# Substitutions in a minibinder against a Marispirochaeta DUF2764 protein

The target was a DUF2764 domain-containing protein from Marispirochaeta.

Target sequence: MYYYIVATLPFLSFSGTTETDVQGFLAFVRSMLPEKDFQVLDSVFRGEASSHPFVARTRVFSSEFDRELARYRAQGMGRDPNQYAQASDARIGEKARQCVAMENPLEAETEVMRFTWEFLDGLEAGHFFDLERLVIHLLKLMLLERKNKLTEERGTARYTESYQNITKPLEDAEIGI

Starting minibinder: MGEKQRKLDEMVLDRAKELKESGKAKGMSLKEVAKQAGKEVLEDIKKDPEYTEDDPIGFPFMMNDPYLDFIANELKQ

Computed backbone of the complex, before any changes:
């Protein structure tokens, strides 16, 4: 069962433009998985509580990274950073420091996403044809969907602005009828 | 800290203080005020030409939970 599902999954890349369909993935695996296994994936998608140890492991990473990001932002504003516990892995703190030090907010957001992607890549070791592999795939899809939405929103804003500038003289065509 | 990121964080703190001092924050916890301030700043920068290329959207960057706790603690003045 898992072998067939995983063997049919598309390859995902953080770089470049990638079409993603989180809902399509969930619908596909729902048709093939026991309800208990699907509910783990659904809880990840909804951001709901889960007793699954692997899901908990991914949430510890996110929690520690978020805390380190906030710590360095507070320090950068001249406030006391001691209210935040440091991450258990020094690499998380160092990456957070680098992201906060960036001038461009979009580049910082992208680097936050890239580091999260690298963590997920590292988790794939030892998870080939199991539920954990599908959890990783779902998290990668959600990350790519957020990344694509950021690009789409910027592209849509520019396109809409350009279209409105072009069509303002044409509004009189509706009136002239 | 990068200058644009620092300015965004200061804008959030300033907006949160304004909300706390106004009648708009009645019945809200300080963390809810911080979250609302962040949402309002994000909406403002979507319309600001200086930030439209750099618009930060995700919770991990602008609205993560430990950051909101930091803002809420600053409002306890």
């Amino acid at each position: 069962m898992y072998y067939y599902i995983v063997a049919t999954l598309p390859f995902l890349s953080f770089s470049g433009t990638t079409e993603t369909d989180v809902q399509g993935f969930l619908a596909f695996v729902r048709s093939m998985l026991p309800e208990k296994d699907f509910q783990v994936l659904d809880s990840v998608f909804r951001g709901e509580a889960s007793s699954h140890p692997f899901v908990a492991r991914t949430r510890v990473f996110s929690s520690e990274f978020d805390r380190e990001l906030a710590r360095y932002r507070a320090q950068g504003m001249g406030r006391d950073p001691n209210q935040y516990a440091q991450a258990s892995d020094a690499r998380i703190g160092e990456k957070a420091r680098q992201c906060v030090a960036m001038e461009n907010p979009l580049e910082a957001e992208t680097e936050v996403m890239r580091f999260t992607w690298e963590f997920l890549d590292g988790l794939e070791a030892g998870h080939f044809f199991d539920l954990e592999r599908l959890v990783i795939h779902l998290l990668k899809l959600m990350l790519l969907e957020r990344k694509n939405k950021l690009t789409e929103e910027r592209g849509t804003a520019r396109y809409t602005e350009s279209y409105q500038n072009i069509t303002k003289p044409l509004e009189d065509a509706e009136i002239g009828i | 800290m990068g200058e644009k990121q620092r300015k965004l964080d200061e804008m959030v703190l300033d907006r949160a203080k304004e909300l706390k001092e106004s009648g708009k924050a009645k019945g809200m916890s300080l963390k809810e005020v911080a979250k609302q301030a962040g949402k309002e700043v994000l909406e403002d920068i979507k319309k600001d030409p200086e930030y439209t290329e750099d618009d930060p959207i995700g919770f991990p960057f602008m609205m993560n939970d430990p950051y909101l706790d930091f803002i809420a603690n600053e409002l306890k003045q």

Every structure here, and every gain, loss or tie in affinity, was computed rather than measured.

1. The first candidate changed the binder's glutamate 53 and asparagine 64 to lysine. Glu53's backbone had hydrogen-bonded to the target's Arg154, and Asn64 to the backbone of its Asp66. Predicted affinity stayed level with the incumbent, the starting design. Lys64 formed a salt bridge with Asp66, but both hydrogen bonds disappeared, perhaps cancelling the gain.

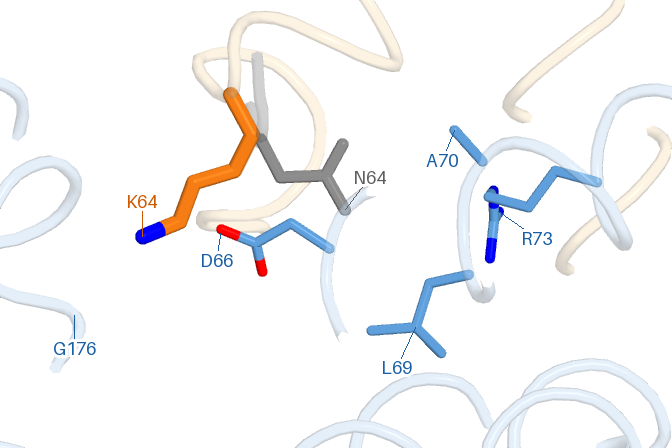
Asparagine 64 (gray) to lysine (orange), with the target's Asp66, Leu69, Ala70 and Arg73 in blue. These views use one predicted model apiece and draw its polar contacts as dashes; a bond that most other predictions lack is treated as absent in the text.

2. Proline 66, in the binder's fourth helix, became leucine. It had rested against the target's Asp66, Arg67 and Tyr84. Modelled binding held. The binder shifted and Leu66 kept only Asp66, suggesting that proline's other contacts were replaceable.

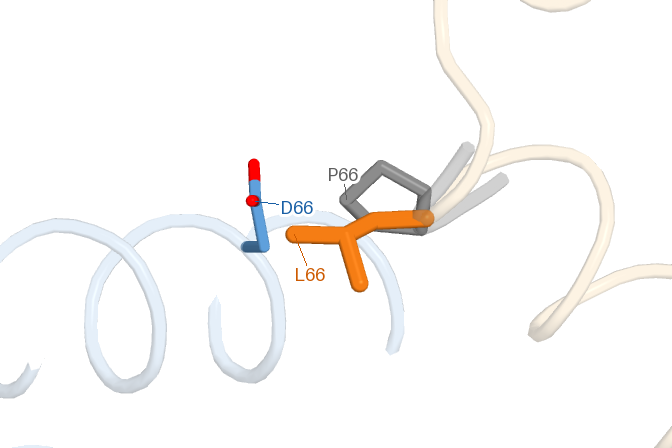
Proline 66 to leucine beside the target's Asp66, with the old binder overlaid on the new pose.

3. In the same helix, phenylalanine 70 became methionine. Its ring had lain against the target's Ala74, Met77, Arg79 and Tyr84. After the substitution, expected affinity was lower. Met70 reached only Ala74, so a slender, flexible chain apparently could not cover this patch as a broad ring did.

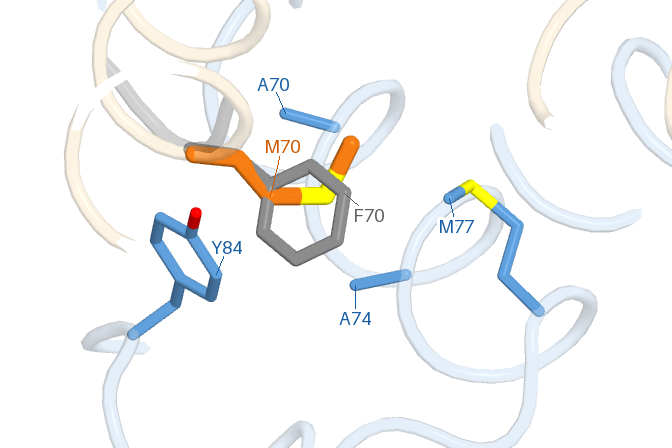
Phenylalanine 70 to methionine near the target's Ala70, Ala74, Met77 and Tyr84.

4. Glutamine 5, in the binder's first helix, became methionine. It had hydrogen-bonded to the backbone of the target's Cys99, Val100 and Met102, and touched Pro105. The variant was predicted to perform far worse than the incumbent. No reliable binding pose emerged. Methionine cannot replace an amide's hydrogen bonds, which this particular design may have needed as an anchor.

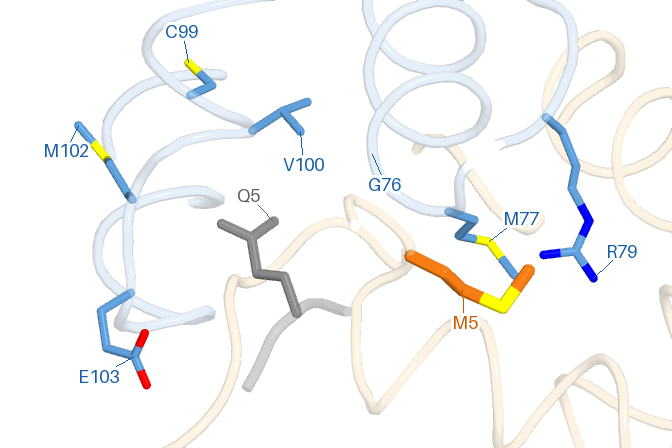
Glutamine 5 to methionine, placed on the earlier pose near the target's Cys99, Val100 and Met102.

5. Aspartate 55, in the binder's third helix, became tyrosine. It had only grazed the target's Arg154. The variant gained predicted affinity and became the incumbent. Tyr55 settled against the target's Pro105, while the binder's Asp54 and Pro56 engaged Leu106. Aromatic rings pack well against proline, which probably helped seat this stretch.

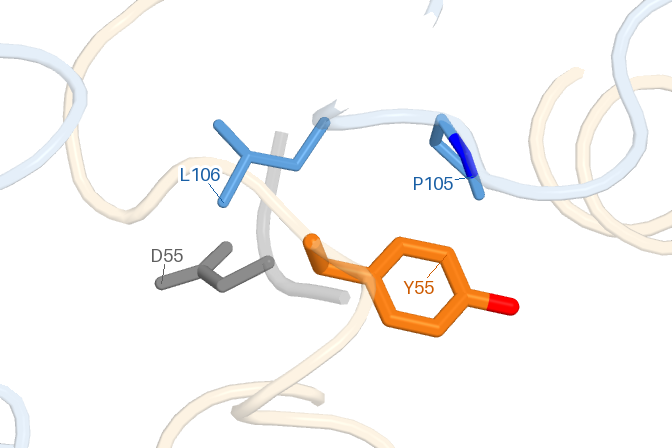
Aspartate 55 to tyrosine beside the target's Pro105 and Leu106.

6. Next came isoleucine 57 to aspartate with methionine 62 to valine, both in the third helix. Ile57 had touched the target's Glu152 and shared a backbone hydrogen bond with Leu150. Met62 had nestled among the target's Arg73, Val100, Ala108, Glu109 and Val112. Computed affinity fell far below the incumbent's. The pose moved, Asp57 found no lasting partner, and Val62 merely brushed Arg73. Either loss of nonpolar packing could have been responsible.

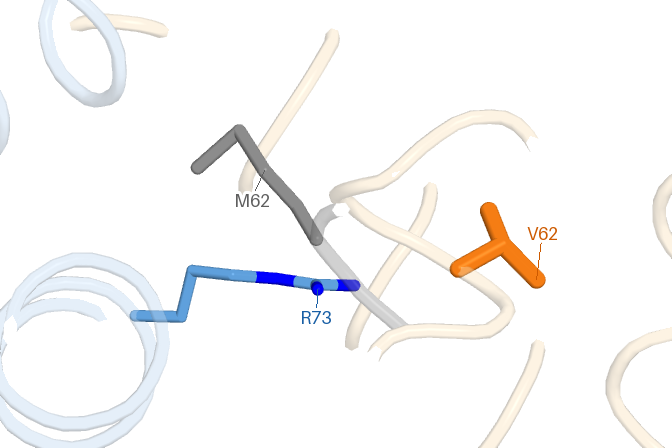
Methionine 62 to valine near the target's Arg73.

7. This candidate paired lysine 47 to asparagine with isoleucine 57 to aspartate. Lys47, in the second helix, had no stable contact, while Ile57 lay by the target's Leu150 and Glu152. Predicted binding worsened sharply. Asn47 stayed clear of the target, but Asp57 sat near its Glu153 in a shifted pose. Repulsion between like charges made Asp57 the likelier cause, though it was never tested alone.

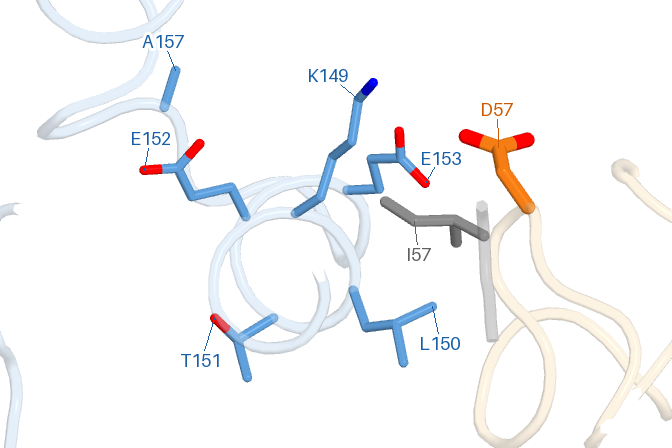
Isoleucine 57 to aspartate near the target's Leu150, Glu152 and Glu153.

8. Methionine 62 became lysine, replacing the side chain tucked against the target's Val100, Ala108 and Val112. Modelled affinity was much lower afterwards. Lys62 left that pocket for a salt bridge with the target's Asp66, and the binder's Phe61 lost the target's Met113 and Leu143. The charge pair seemed a poor trade for hydrophobic packing.

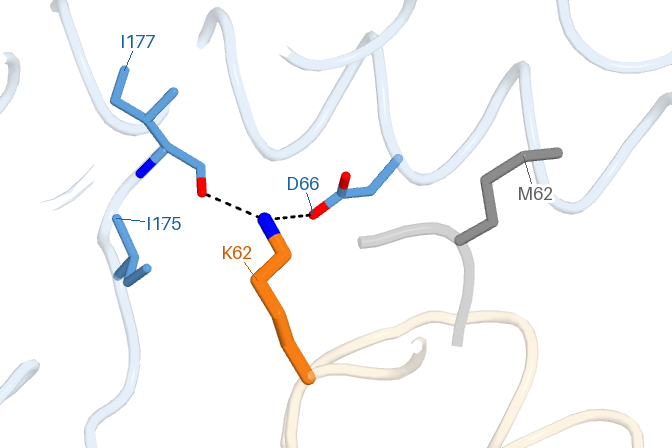
Methionine 62 to lysine with the target's Asp66, Ile175 and Ile177.

9. Aspartate 9, in the first helix, became methionine. It had formed a salt bridge with the target's Arg73 and leaned on Met77. In the prediction, the variant performed worse than the incumbent. Met9 kept Met77, but the bridge vanished and the binder shifted, suggesting that the negative charge helped position this helix.

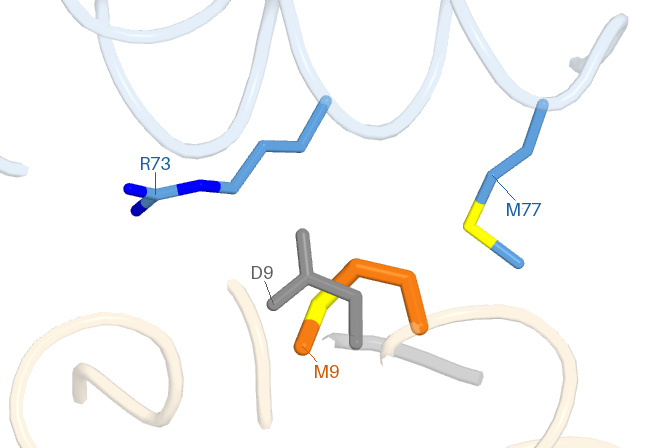
Aspartate 9 to methionine beside the target's Arg73 and Met77.

10. The binder's lysine 47, which had no consistent partner on the target, became histidine. The variant was expected to match the incumbent's affinity. His47 made no lasting contact either, as would fit a position outside the interface.

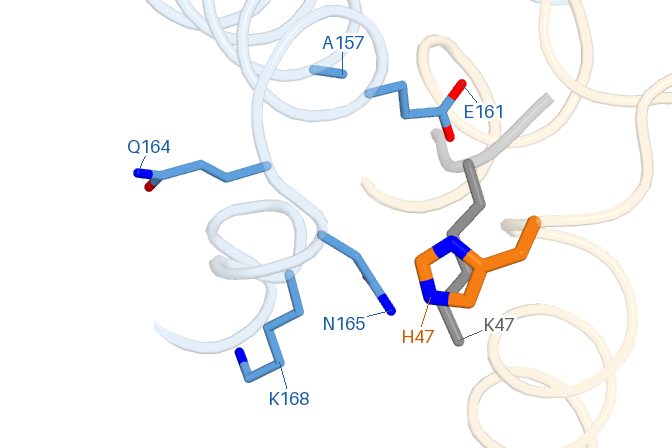
Lysine 47 to histidine with the target's Glu161, Gln164, Asn165 and Lys168.

11. Isoleucine 57 became histidine and proline 66 became leucine. The former had contacted the target's Leu150 and Glu152, the latter its Asp66 and Arg67. Computed affinity dropped relative to the incumbent. Leu66 kept both contacts, while His57 retained the backbone bond to Leu150 but lost Glu152. Since Leu66 had been tolerated in the starting design, the more polar His57 was the likelier cause.

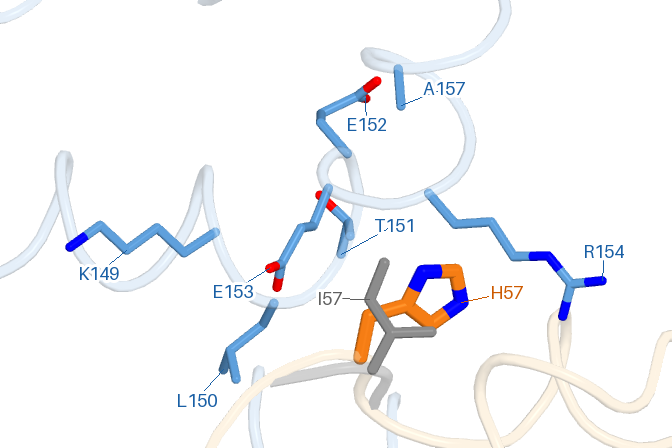
Isoleucine 57 to histidine near the target's Leu150, Glu152 and Glu153.

12. In the first helix, glutamine 5 became methionine and leucine 13 became phenylalanine. Gln5 had hydrogen-bonded to the target's backbone around Val100, and Leu13 had touched its Met77. Predicted binding improved, and both substitutions joined Tyr55 in the new incumbent. In a shifted pose, Met5 lay against the target's Asn104 and Pro105, Phe13 spanned Met77 and Arg79, and Tyr55 hydrogen-bonded to the backbone of Glu103. Met5 alone had fared badly in the starting design, so Phe13, Tyr55 or both may have supported an arrangement that suited it. Neither new substitution could be credited separately.

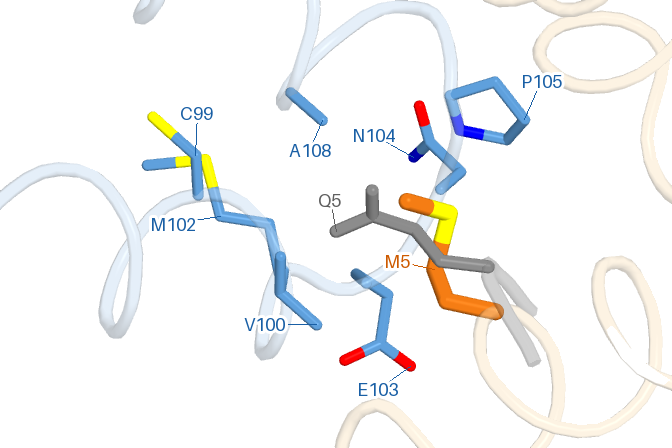
Glutamine 5 to methionine near the target's Glu103, Asn104 and Pro105.

13. In the fourth helix, asparagine 73 became glutamine and glutamate 74 became asparagine. Both had hydrogen-bonded to the target's Gln83 and Tyr84, and Glu74 had also formed a salt bridge with Arg79. Expected affinity was far lower with this pair. The binder moved, leaving Gln73 barely in reach of Gln83 and Asn74 of Arg79. The network probably depended on side-chain length, charge or both.

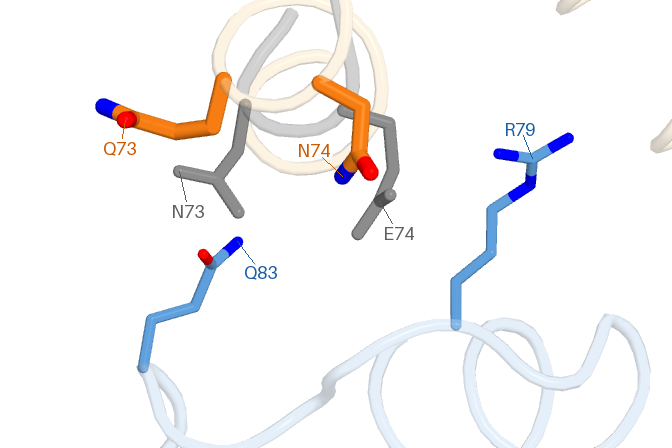
Asparagine 73 to glutamine and glutamate 74 to asparagine, with the target's Arg79 and Gln83.

14. The binder's phenylalanine 61 became lysine and its glutamate 74 became tyrosine. Phe61 had sat among the target's Glu109, Arg146, Lys149, Leu150 and Glu153, while Glu74 had paired with Arg79. The modelled variant performed far worse than the incumbent. The pose changed, and Lys61 turned to a salt bridge with the target's Asp66. Tyr74 still touched Arg79, but without the charge pairing or hydrogen bonds. Both losses may have mattered.

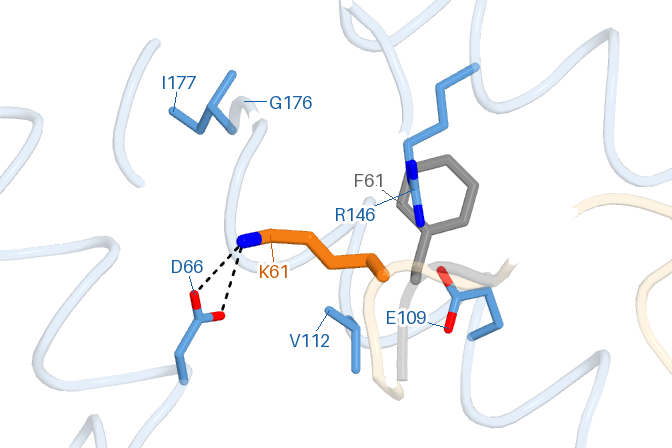
Phenylalanine 61 to lysine with the target's Asp66, Glu109, Val112 and Arg146.

15. The binder's proline 66, by now touching only the target's Asp66, became lysine. The variant kept the incumbent's predicted affinity. Lys66 rested against Asp66 without forming a salt bridge, again suggesting a tolerant position.

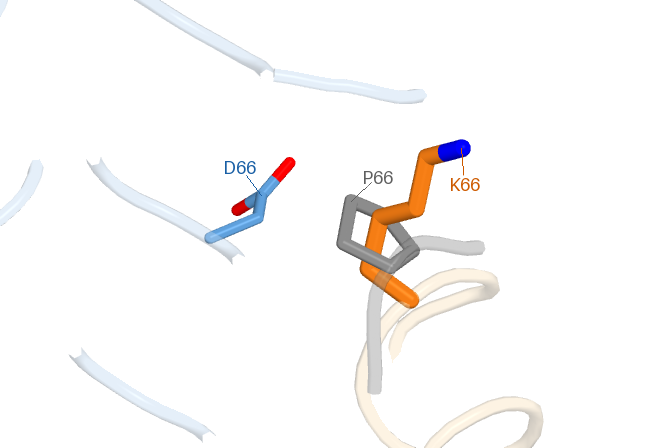
Proline 66 to lysine beside the target's Asp66.

The best design was candidate 12, carrying glutamine 5 to methionine, leucine 13 to phenylalanine and aspartate 55 to tyrosine. Its interface was modelled with confidence, and its predicted binding was far better than the starting design's.

Final minibinder: MGEKMRKLDEMVFDRAKELKESGKAKGMSLKEVAKQAGKEVLEDIKKDPEYTEDYPIGFPFMMNDPYLDFIANELKQ

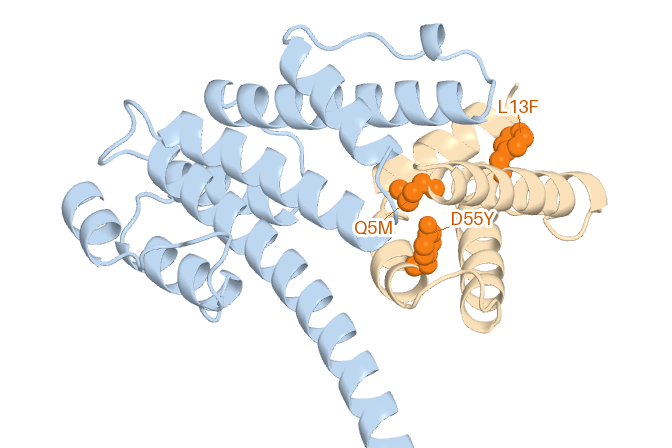
The final complex, with the target pale blue, the binder pale orange and the substituted side chains as orange spheres.

Overall, the predictions favored broad nonpolar packing backed by well-placed acids. On the binder, that meant aromatic rings at position 55, against the target's Pro105, and at 70, against its Ala74, Met77 and Tyr84. They also favored keeping the binder's Ile57, Phe61 and Met62, although 57 and 61 were changed only in pairs. Met5 was favored only in the company of Phe13 and Tyr55.

The preferred polar anchors were the binder's Asp9, facing the target's Arg73, and its Asn73 and Glu74, judged together, facing Arg79, Gln83 and Tyr84. Binder positions 47 and 66 tolerated change. The predictions argued against shrinking the ring at 70, removing the acidic anchors, placing an acid near the target's Glu153, or trading hydrophobic packing for lysine. No candidate that added a salt bridge to the target's Asp66 improved predicted binding.